# Nanobody against a Pleurocapsales recombinase: predict each change

The target is a tyrosine-type recombinase/integrase from Pleurocapsales, possibly one domain of it. Enzymes of this family cut and rejoin DNA. The binder is a nanobody, a single antibody domain that makes contact mainly through three loops, CDR1, CDR2 and CDR3. Numbering runs sequentially along each chain.

Target sequence: MKNRRRGQAAIWDNGTIKKIRAGLKSPCQRLIFEISLFTGERIGAITQLKVSDIYDEHGLVLETITFSASTRKATKHGSASTRQVPIHPDLLLHFERYSPPSHGFLFPSGSSSGHITPKAVDKYWRKILSDYGITGFSTHSSRRWVINSLRKTGISIVTIGELMGMSINTVRHYLDNDPTECARAIATLSV

Starting nanobody: DVQLVESGGGLVQAGGSLGLSCAASGTISRLYIVGWYRQAPGKQREMVATSVSASYIEYADSAKGRFTISRDNAKNTVYLQMNSLKPEDTAVYYCNYARGRYGGGKLEYWGQGTQVTVSS

Structure prediction before any mutation:
């Protein structure tokens, strides 16, 4: 079912990201998007974050985000595991500008779960993109974008796997094909 | 209790270039925003450049196109390359590391400053 949403906007790119950012009016929705962009984590886990997952008791942003196994979706290849992600400095700025609740969920709501629902987030992002004529976008696309962005800067797939909390085989599943990569790689040898 | 030490200041002719550096004496988190500020005699301290990351940098209008901030987290050092210097760039230049926290207040370190003098 996900693959049926692979239109021109199925893959996050800088242009699509800019359009989403321009349309985000809610501080809550903006922060959720930035966390998704800088971690590649699924919206389900992001919406369940607690204030204590981000801020210490003095209001200082922590060095890493911990996504507990209980909030992460299990995959076909095994149960979900806890994931720890170093906070990107640009993401830190968003956390420092955000006004969190004193405790509890970082994104509280009146929903039965007590936090903003993934469906509400998904619906809002799709609305923004539809105003630009972009369809096929998926809130699951951030993982692919993060993996490929890191790869393009030369980060090894071993390191990407460690960062993303996934096996090398799973990382390979997300990688875009680049038919020129081997030619570029051999050209870096120097004698 | 990190100390910041600026270096690279001095006297330079108008149109010249000068490179400033700021070394931190201890471990400092990669999450601090780094910046260069300056204060001319009789004026308030003003921002010259700040960097959150290599891709998120802000310059004062007076510095844009002439000055370049950079940082090396492995060396705990921040740099300011100043080109096309003008007499109005004469000031004491300070480096700064800063972080905010929710609920107000911030954590910051300042250097002692380094004098830059641009002669006409």
């Amino acid at each position: 079912m996900k693959n049926r949403r692979r239109g021109q906007a199925a893959i996050w790119d800088n242009g699509t990201i800019k359009k989403i950012r321009a349309g985000l009016k809610s501080p809550c929705q903006r922060l959720i998007f930035e966390i998704s962009l800088f971690t590649g984590e699924r919206i389900g886990a992001i919406t369940q974050l607690k204030v204590s997952d981000i801020y210490d008791e003095h209001g200082l942003v922590l060095e890493t985000i911990t996504f507990s196994a209980s909030t992460r979706k299990a995959t076909k290849h095994g149960s979900a595991s806890t994931r720890q992600v170093p906070i990107h400095p640009d993401l830190l700025l968003h956390f420092e500008r955000y006004s969190p609740p004193s405790h509890g969920f970082l994104f509280p709501s009146g929903s039965s779960s007590g936090h903003i629902t993934p469906k509400a987030v998904d619906k809002y992002w799709r609305k923004i993109l539809s105003d630009y004529g972009i369809t096929g976008f998926s809130t699951h696309s951030s993982r692919r974008w993060v993996i490929n962005s890191l790869r393009k800067t030369g980060i090894s797939i071993v390191t990407i796997g460690e960062l993303m909390g996934m096996s090398i085989n799973t990382v390979r599943h997300y990688l875009d094909n680049d038919p020129t990569e081997c030619a570029r790689a051999i050209a870096t040898l120097s004698v | 209790d990190v100390q910041l030490v600026e270096s690279g200041g001095g006297l330079v002719q108008a149109g010249g270039s000068l490179g400033l550096s700021c070394a931190a004496s201890g471990t400092i988190s990669r999450l601090y925003i780094v910046g260069w500020y300056r204060q001319a005699p009789g004026k308030q301290r003003e921002m010259v450049a700040t960097s959150v990351s290599a891709s998120y940098i802000e310059y004062a209008d007076s510095a844009k196109g002439r000055f370049t901030i950079s940082r090396d987290n492995a060396k705990n050092t921040v740099y300011l390359q100043m080109n096309s210097l003008k007499p109005e760039d004469t000031a004491v230049y300070y480096c700064n590391y800063a972080r905010g926290r929710y609920g107000g207040g911030k954590l910051e370190y300042w250097g002692q400053g380094t004098q830059v003098t641009v002669s006409s």

Nothing here was measured in a lab: a prediction model supplies the structures, and its rating of each interface decides how each change is called.

In the starting pose, CDR1 and CDR2 lie over the target's Ile87–Leu93 stretch. Binder Ser29 hydrogen-bonds to target Glu63, the Arg30 side chain to the backbone of target Ile87, and Ser53 to target Asp90. Binder Leu31 packs against target Glu63, Pro89 and Leu92, while Val52 and Tyr56 share target Leu93. CDR3 reaches the loop around target Gly59 and Leu60 through Arg99, Arg101, Tyr102 and Leu107, and the backbone of Gly100 hydrogen-bonds to target Glu96. This is the first incumbent.

## L107Y

Q: Binder Leu107, in CDR3, packs on target Leu60. What happens if a larger aromatic side chain with a hydroxyl takes its place?

A: The mutant is less likely to bind, by the model, so the incumbent stays. Tyr107 still packs on target Leu60, and the contacts do not explain the drop. Tyrosine's extra bulk or polarity may suit this spot less well.

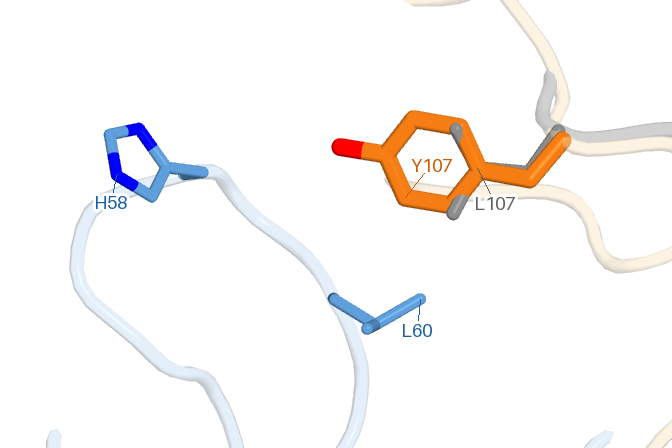
Close-up of L107Y, with target residues His58 and Leu60; the old side chain is gray, the new one orange and the target's residues blue. Dashes in these pictures mark polar contacts in a single prediction; a bond that most other predictions lack is treated as absent in the text.

## Y102I

Q: Binder Tyr102, in CDR3, packs on target Tyr55, Gly59 and Pro100, and its backbone pairs with that of Gly59. Does a smaller, purely hydrophobic side chain serve here?

A: By the model, this mutant is more likely to bind, and it becomes the incumbent. Ile102 keeps all of those contacts, backbone pairing included, and adds packing on target Glu96. A compact hydrophobic side chain probably fits this mostly nonpolar surface well.

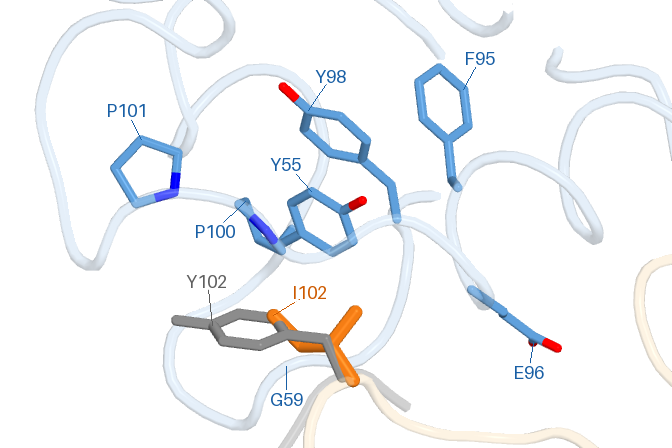
Close-up of Y102I, with target residues Tyr55, Gly59, Phe95, Glu96, Tyr98, Pro100 and Pro101.

## R30K/L31R/Y56E

Q: Three changes now arrive together. In CDR1, the Arg30 side chain hydrogen-bonds to the backbone of target Glu63 and Ile87, and Leu31 packs on target Glu63, Pro89 and Leu92. In CDR2, Tyr56 packs on target Asp90 and Leu93. Can the interface absorb all three?

A: The mutant is much less likely to bind, by the model, and the incumbent is kept. The model no longer places the binder with any confidence, so there are no new contacts to read. Glu56 would bring negative charge near target Asp90, a possible cost, but the three effects cannot be separated.

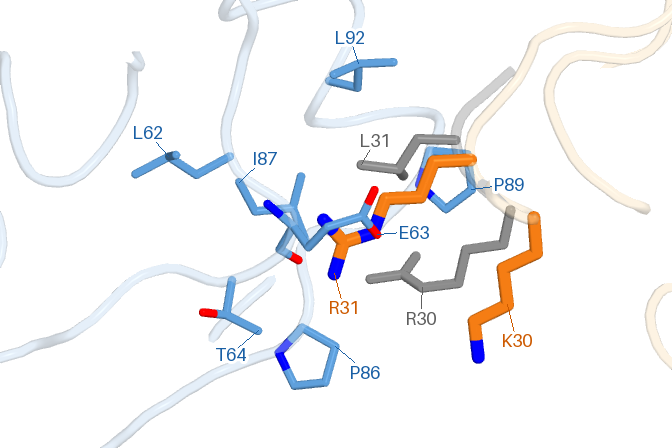
Close-up of L31R and R30K, with the mutant laid onto the earlier design's pose and target residues Leu62, Glu63, Thr64, Pro86, Ile87, Pro89 and Leu92.

## R30I

Q: Take binder position 30 alone. What if the Arg30 side chain, with its hydrogen bonds to the backbone of target Glu63 and Ile87, gives way to a hydrophobic one?

A: Less likely to bind, by the model; the incumbent holds. Ile30 packs on target Pro89 instead, but its side chain cannot form hydrogen bonds, and that loss probably outweighs the new packing.

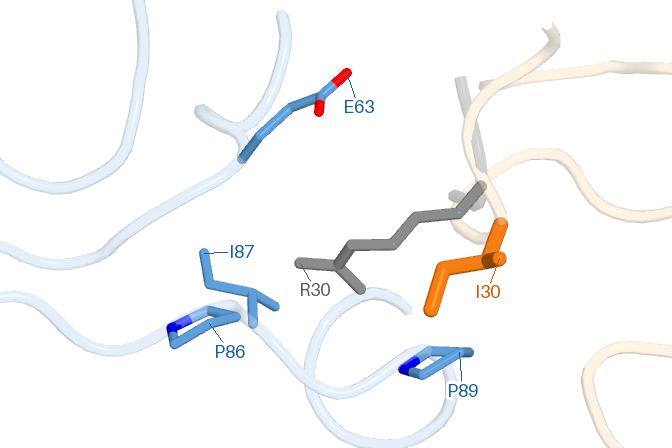
Close-up of R30I, with target residues Glu63, Pro86, Ile87 and Pro89.

## R101K

Q: Binder Arg101, in CDR3, makes only slight contact with target His58, Gly59 and Leu60. Does it matter which positively charged residue sits here?

A: Hardly: the mutant is about as likely to bind, by the model, and the incumbent is unchanged. Lys101 makes the same slight contacts. Keeping the charge while touching so little probably leaves little to gain or lose.

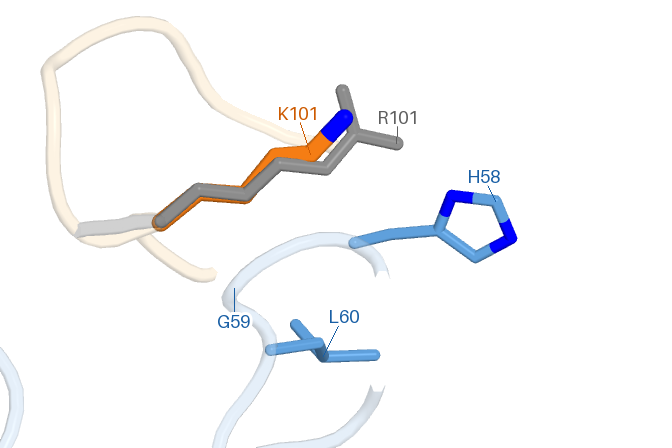
Close-up of R101K, with target residues His58, Gly59 and Leu60.

## I33R

Q: Binder Ile33, at the end of CDR1, only grazes target Leu93. Could a long, positively charged side chain find more to do?

A: The model rates this mutant more likely to bind, and it is the new incumbent. Arg33 packs on target Leu93 and forms a salt bridge with target Glu96; elsewhere, binder Arg101 now packs on target Gly59. The pairing of opposite charges is the likeliest reason.

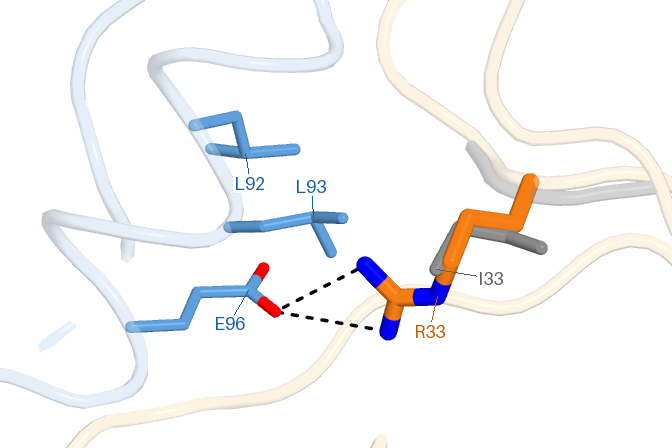
Close-up of I33R, with target residues Leu92, Leu93 and Glu96.

## R33I/G100L/E108Q

Q: This mutant returns position 33 to isoleucine, giving up the Arg33 salt bridge with target Glu96 and the packing on Leu93. In CDR3, Gly100, whose backbone hydrogen-bonds to target Glu96, becomes leucine, and Glu108, which has no steady target contact, becomes glutamine. Is the trade worthwhile?

A: As a set, yes: the mutant is more likely to bind, by the model, and takes over as incumbent. Leu100 packs on target Val61, Leu92, Phe95 and Glu96, and its backbone pairs with that of Val61. Ile33 merely brushes target Leu92, and Gln108 still has no steady contact. Binder Arg99 switches its salt bridge from target Glu63 to Asp56. The new hydrophobic packing may well contribute, but no single change can be credited.

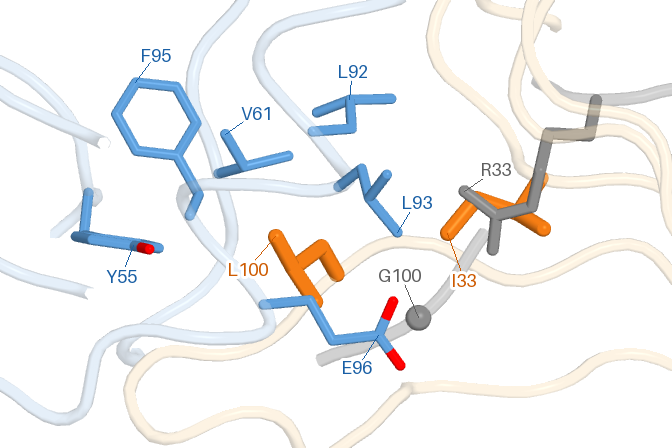
Close-up of G100L and R33I, with target residues Tyr55, Val61, Leu92, Leu93, Phe95 and Glu96.

## A54D

Q: Binder Ala54, in CDR2, has no steady contact with the target. Does adding a negative charge there register?

A: Not noticeably. The mutant is about as likely to bind, by the model, and the incumbent stays. Asp54 has no steady target contact either, which probably explains the indifference.

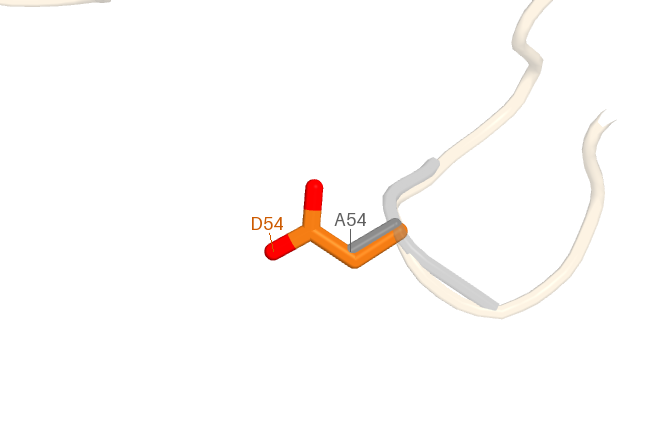
Close-up of A54D, with no target residue close enough to be drawn.

## G103R

Q: Binder Gly103, in CDR3, lightly touches target Ser99 and Pro100. Would a long, charged side chain turn that into something useful?

A: It is about as likely to bind, by the model, so the incumbent remains. Arg103 does pack on target Ser99 and Pro100, and its side chain hydrogen-bonds to the backbone of Pro100. Meanwhile binder Arg99 loses its salt bridge with target Asp56, and Ile102 loses packing on target Val51 and Ser102. Gains and losses may cancel.

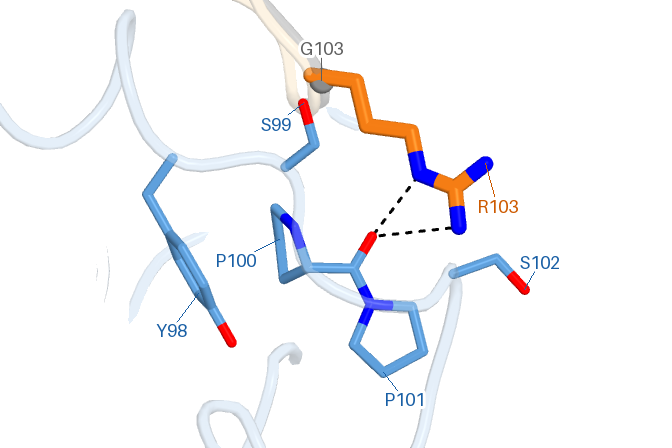
Close-up of G103R, with target residues Tyr98, Ser99, Pro100, Pro101 and Ser102.

## L100I

Q: Binder Leu100 packs on target Val61, Leu92, Phe95 and Glu96, with backbone pairing to Val61. Isoleucine is just as hydrophobic but branches differently. Is it interchangeable here?

A: No; this mutant is less likely to bind, by the model, and the incumbent survives. Ile100 keeps the backbone pairing but loses target Phe95. Binder Arg30 gains a salt bridge with target Glu63, while Ser55 loses its hydrogen bond to Asp90, Arg99 its salt bridge with Asp56, and Ile102 its packing on Val51. Leucine's shape probably fills this site better.

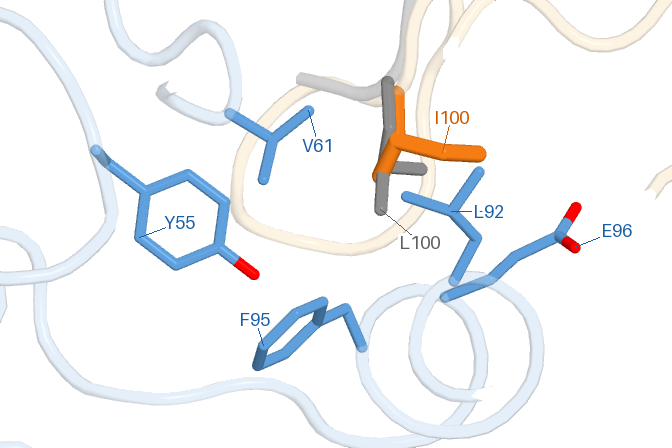
Close-up of L100I, with target residues Tyr55, Val61, Leu92, Phe95 and Glu96.

## Y56L

Q: Binder Tyr56, in CDR2, packs on target Asp90 and Leu93. Does it need its aromatic ring?

A: Apparently not: the mutant is about as likely to bind, by the model, though it does not displace the incumbent. Leu56 packs on the same two target residues, so hydrophobic bulk seems to be enough.

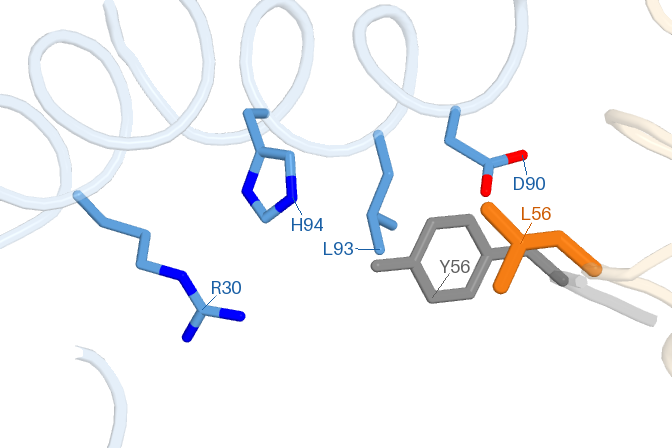
Close-up of Y56L, with target residues Arg30, Asp90, Leu93 and His94.

## L31R/L100M/L107F

Q: Three leucines change at once. Binder Leu31 packs on target Glu63, Ile87, Pro89 and Leu92; Leu100 packs on Val61, Leu92, Phe95 and Glu96 and pairs with the Val61 backbone; Leu107 packs on Leu60. Two replacements are hydrophobic and one is charged. Does the interface hold?

A: This mutant is much less likely to bind, by the model, and the incumbent stands. Confidence in the binder's placement is lost, leaving no new contacts to interpret. Arg31 would put charge where a hydrophobic side chain had packed, a plausible cost, but the blame cannot be divided.

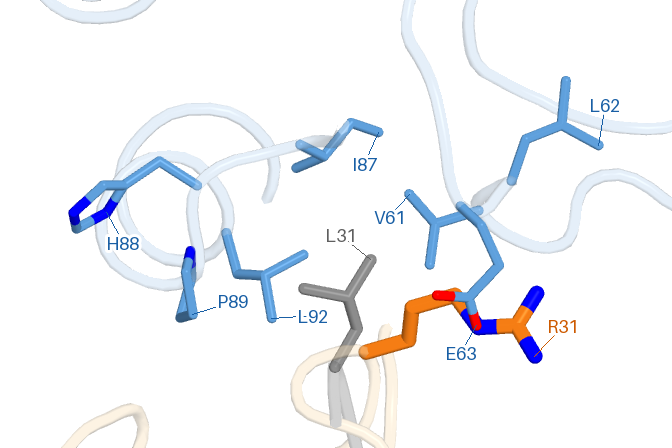
Close-up of L31R, with the mutant laid onto the earlier design's pose and target residues Val61, Leu62, Glu63, Ile87, His88, Pro89 and Leu92.

## S29H/R101H/G103H

Q: Here three histidines go in. Binder Ser29 hydrogen-bonds to target Glu63, Arg101 packs on Leu60, and Gly103 lightly touches Ser99 and Pro100. Do three larger or differently polar side chains add up to a gain?

A: The mutant is about as likely to bind, by the model, and the incumbent is retained. The side chains of His29, His101 and His103 hydrogen-bond to the backbone of target Val61, His58 and Pro100 respectively, and each also packs on the target. Binder Ile102 loses packing on Ser102. The contacts do not explain why so many additions bring no predicted gain.

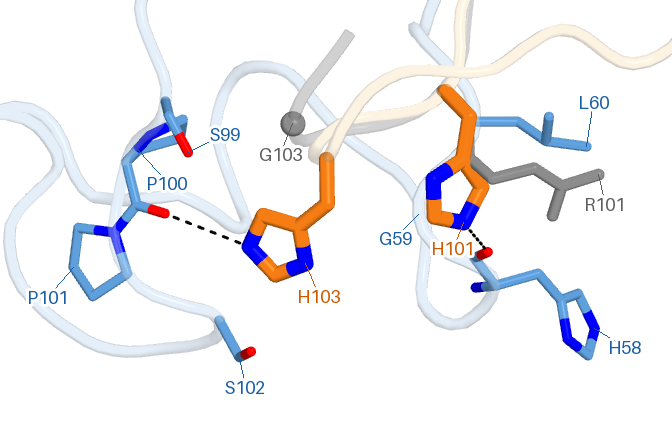
Close-up of R101H and G103H, with target residues His58, Gly59, Leu60, Ser99, Pro100, Pro101 and Ser102.

## R30S/L100G/I102Y

Q: This mutant shortens Arg30, which hydrogen-bonds to the backbone of target Ile87; strips the side chain from Leu100, which packs on Val61, Leu92, Phe95 and Glu96; and restores tyrosine at 102, where isoleucine packs on Val51, Tyr55, Gly59, Pro100 and Ser102. What remains?

A: Little that the model trusts: the mutant is much less likely to bind, and the incumbent continues. Its placement is too uncertain to give new contacts. Losing Leu100's hydrophobic side chain is a likely contributor, though the combination hides each share.

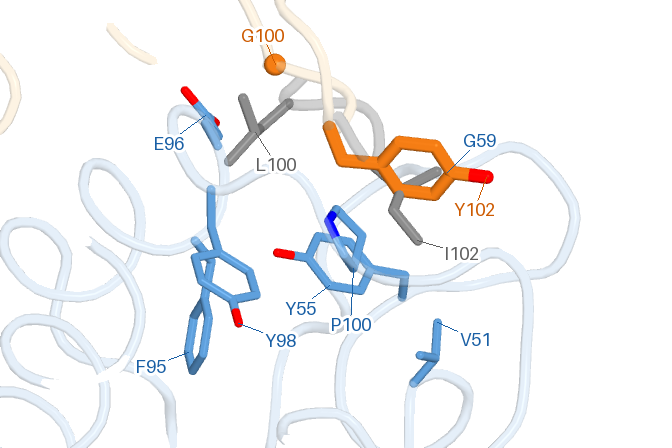
Close-up of I102Y and L100G, with target residues Val51, Tyr55, Gly59, Phe95, Glu96, Tyr98 and Pro100.

## L100P

Q: Binder Leu100 uses both its side chain, on target Val61, Leu92, Phe95 and Glu96, and its backbone, paired with Val61. Can proline, with its rigid ring, do the same?

A: By the model, the mutant is much less likely to bind; the incumbent is untouched. Yet Pro100 shows the same packing and the same backbone pairing. Nearby, binder Arg99 swaps its salt bridge from target Asp56 to Glu63, and Ser53 loses packing on Pro89. These contacts do not account for so large a fall; proline's rigidity may strain the loop.

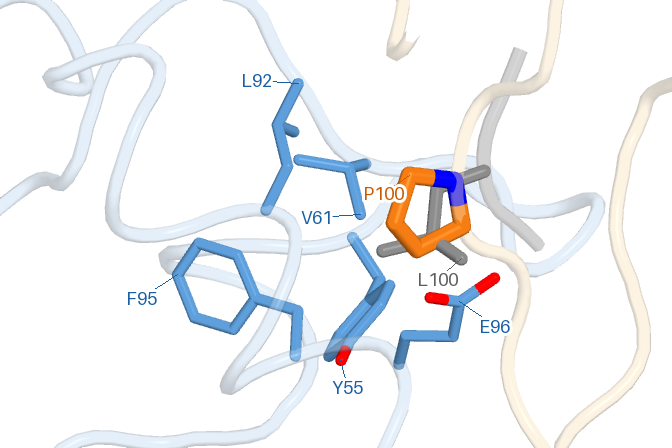
Close-up of L100P, with target residues Tyr55, Val61, Leu92, Phe95 and Glu96.

## R101M

Q: Binder Arg101 packs on target Leu60. What if its charge goes but much of its length stays?

A: About as likely to bind, by the model, so the incumbent keeps its place. Met101 also packs on target Leu60, although binder Arg99 loses its salt bridge with Asp56. The positive charge at 101 seems dispensable.

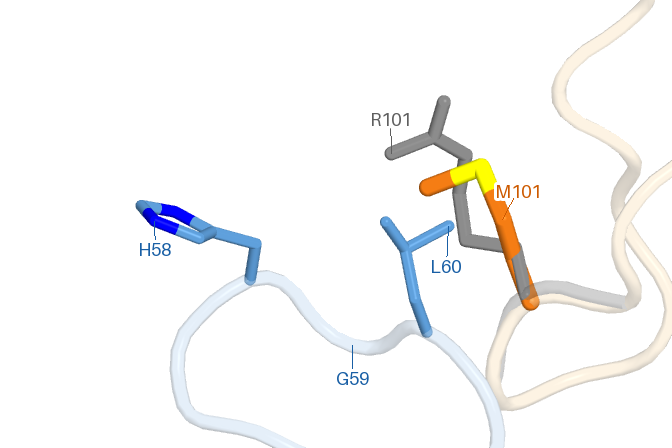
Close-up of R101M, with target residues His58, Gly59 and Leu60.

## S29K/R101Y/L107K

Q: Binder Ser29 hydrogen-bonds to target Glu63, while Arg101 and Leu107 both pack on Leu60. Can two lysines and a tyrosine take over?

A: The mutant is much less likely to bind, by the model, and the incumbent stays. Tyr101 and Lys107 still pack on target Leu60, but Lys29 only skims Glu63, and binder Leu31 loses packing on Glu63, Ile87 and Pro89. Lysine's charge may sit poorly against Leu60, but the three changes cannot be told apart.

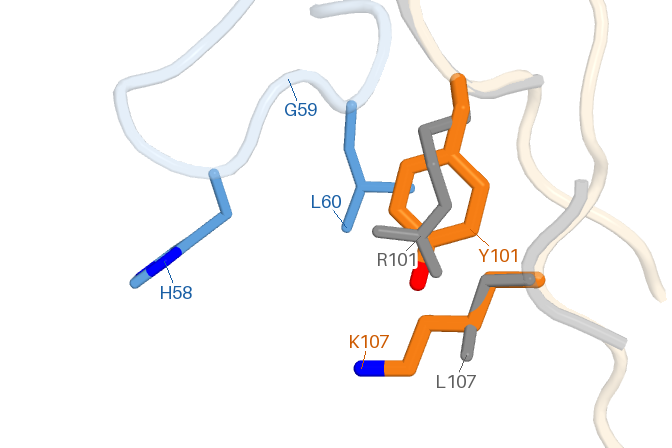
Close-up of R101Y and L107K, with target residues His58, Gly59 and Leu60.

## L100R

Q: One more test of binder Leu100, which packs on target Val61, Leu92, Phe95 and Glu96: could arginine exploit the nearby negative charge of Glu96?

A: It does not appear to; the mutant is less likely to bind, by the model, and the incumbent remains. Arg100 barely meets target Leu60 and Glu96, and both the former packing and the backbone pairing with Val61 are gone. A charged side chain probably suits this largely hydrophobic patch poorly.

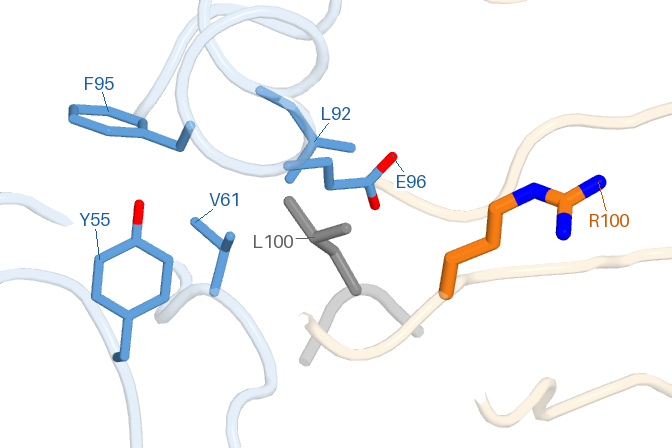
Close-up of L100R, with target residues Tyr55, Val61, Leu92, Phe95 and Glu96.

## The final design

The best design is the last incumbent, which differs from the start by Y102I, G100L and E108Q. By the model, it is much more likely to bind than the starting nanobody, and its interface is predicted with confidence.

Final nanobody: DVQLVESGGGLVQAGGSLGLSCAASGTISRLYIVGWYRQAPGKQREMVATSVSASYIEYADSAKGRFTISRDNAKNTVYLQMNSLKPEDTAVYYCNYARLRIGGGKLQYWGQGTQVTVSS

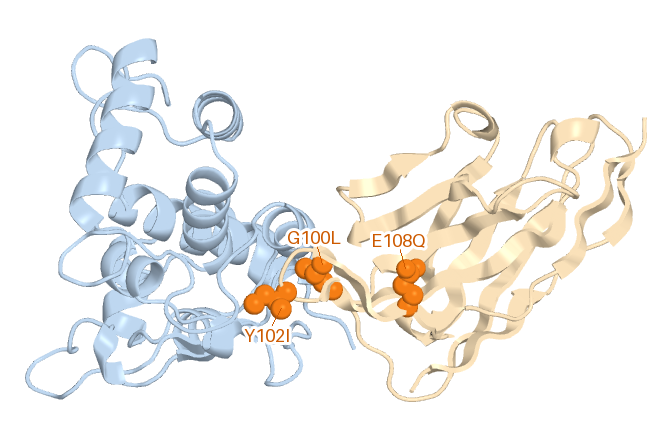
The whole final complex, with the target pale blue, the binder pale orange and the side chains that differ from the start as orange spheres.

## What this target wants from a binder

The predictions favor a hydrophobic CDR3 core. At binder position 100, leucine suits the patch formed by target Val61, Leu92 and Phe95; isoleucine, arginine and proline each lower the predicted binding when tried alone. At 102, isoleucine is preferred to tyrosine against target Tyr55, Gly59 and Pro100. At 107, leucine on target Leu60 is favored over tyrosine.

In CDR1, keep an arginine at 30 that can hydrogen-bond to the target's backbone, since isoleucine there is predicted to be worse. Leucine at 31 looks valuable, but arginine was tried there only alongside other changes. Position 33 depends on context: arginine helps by prediction while 100 is glycine, yet the final design has isoleucine there beside Leu100.

Other positions are forgiving. In CDR2, 56 accepts tyrosine or leucine, and 54 tolerates a charge. In CDR3, 101 accepts lysine or methionine, and 103 accepts arginine, with no predicted gain. Above all, avoid polar or rigid replacements at 100, and be wary of charge at 31 or 107, where the evidence comes only from combined changes.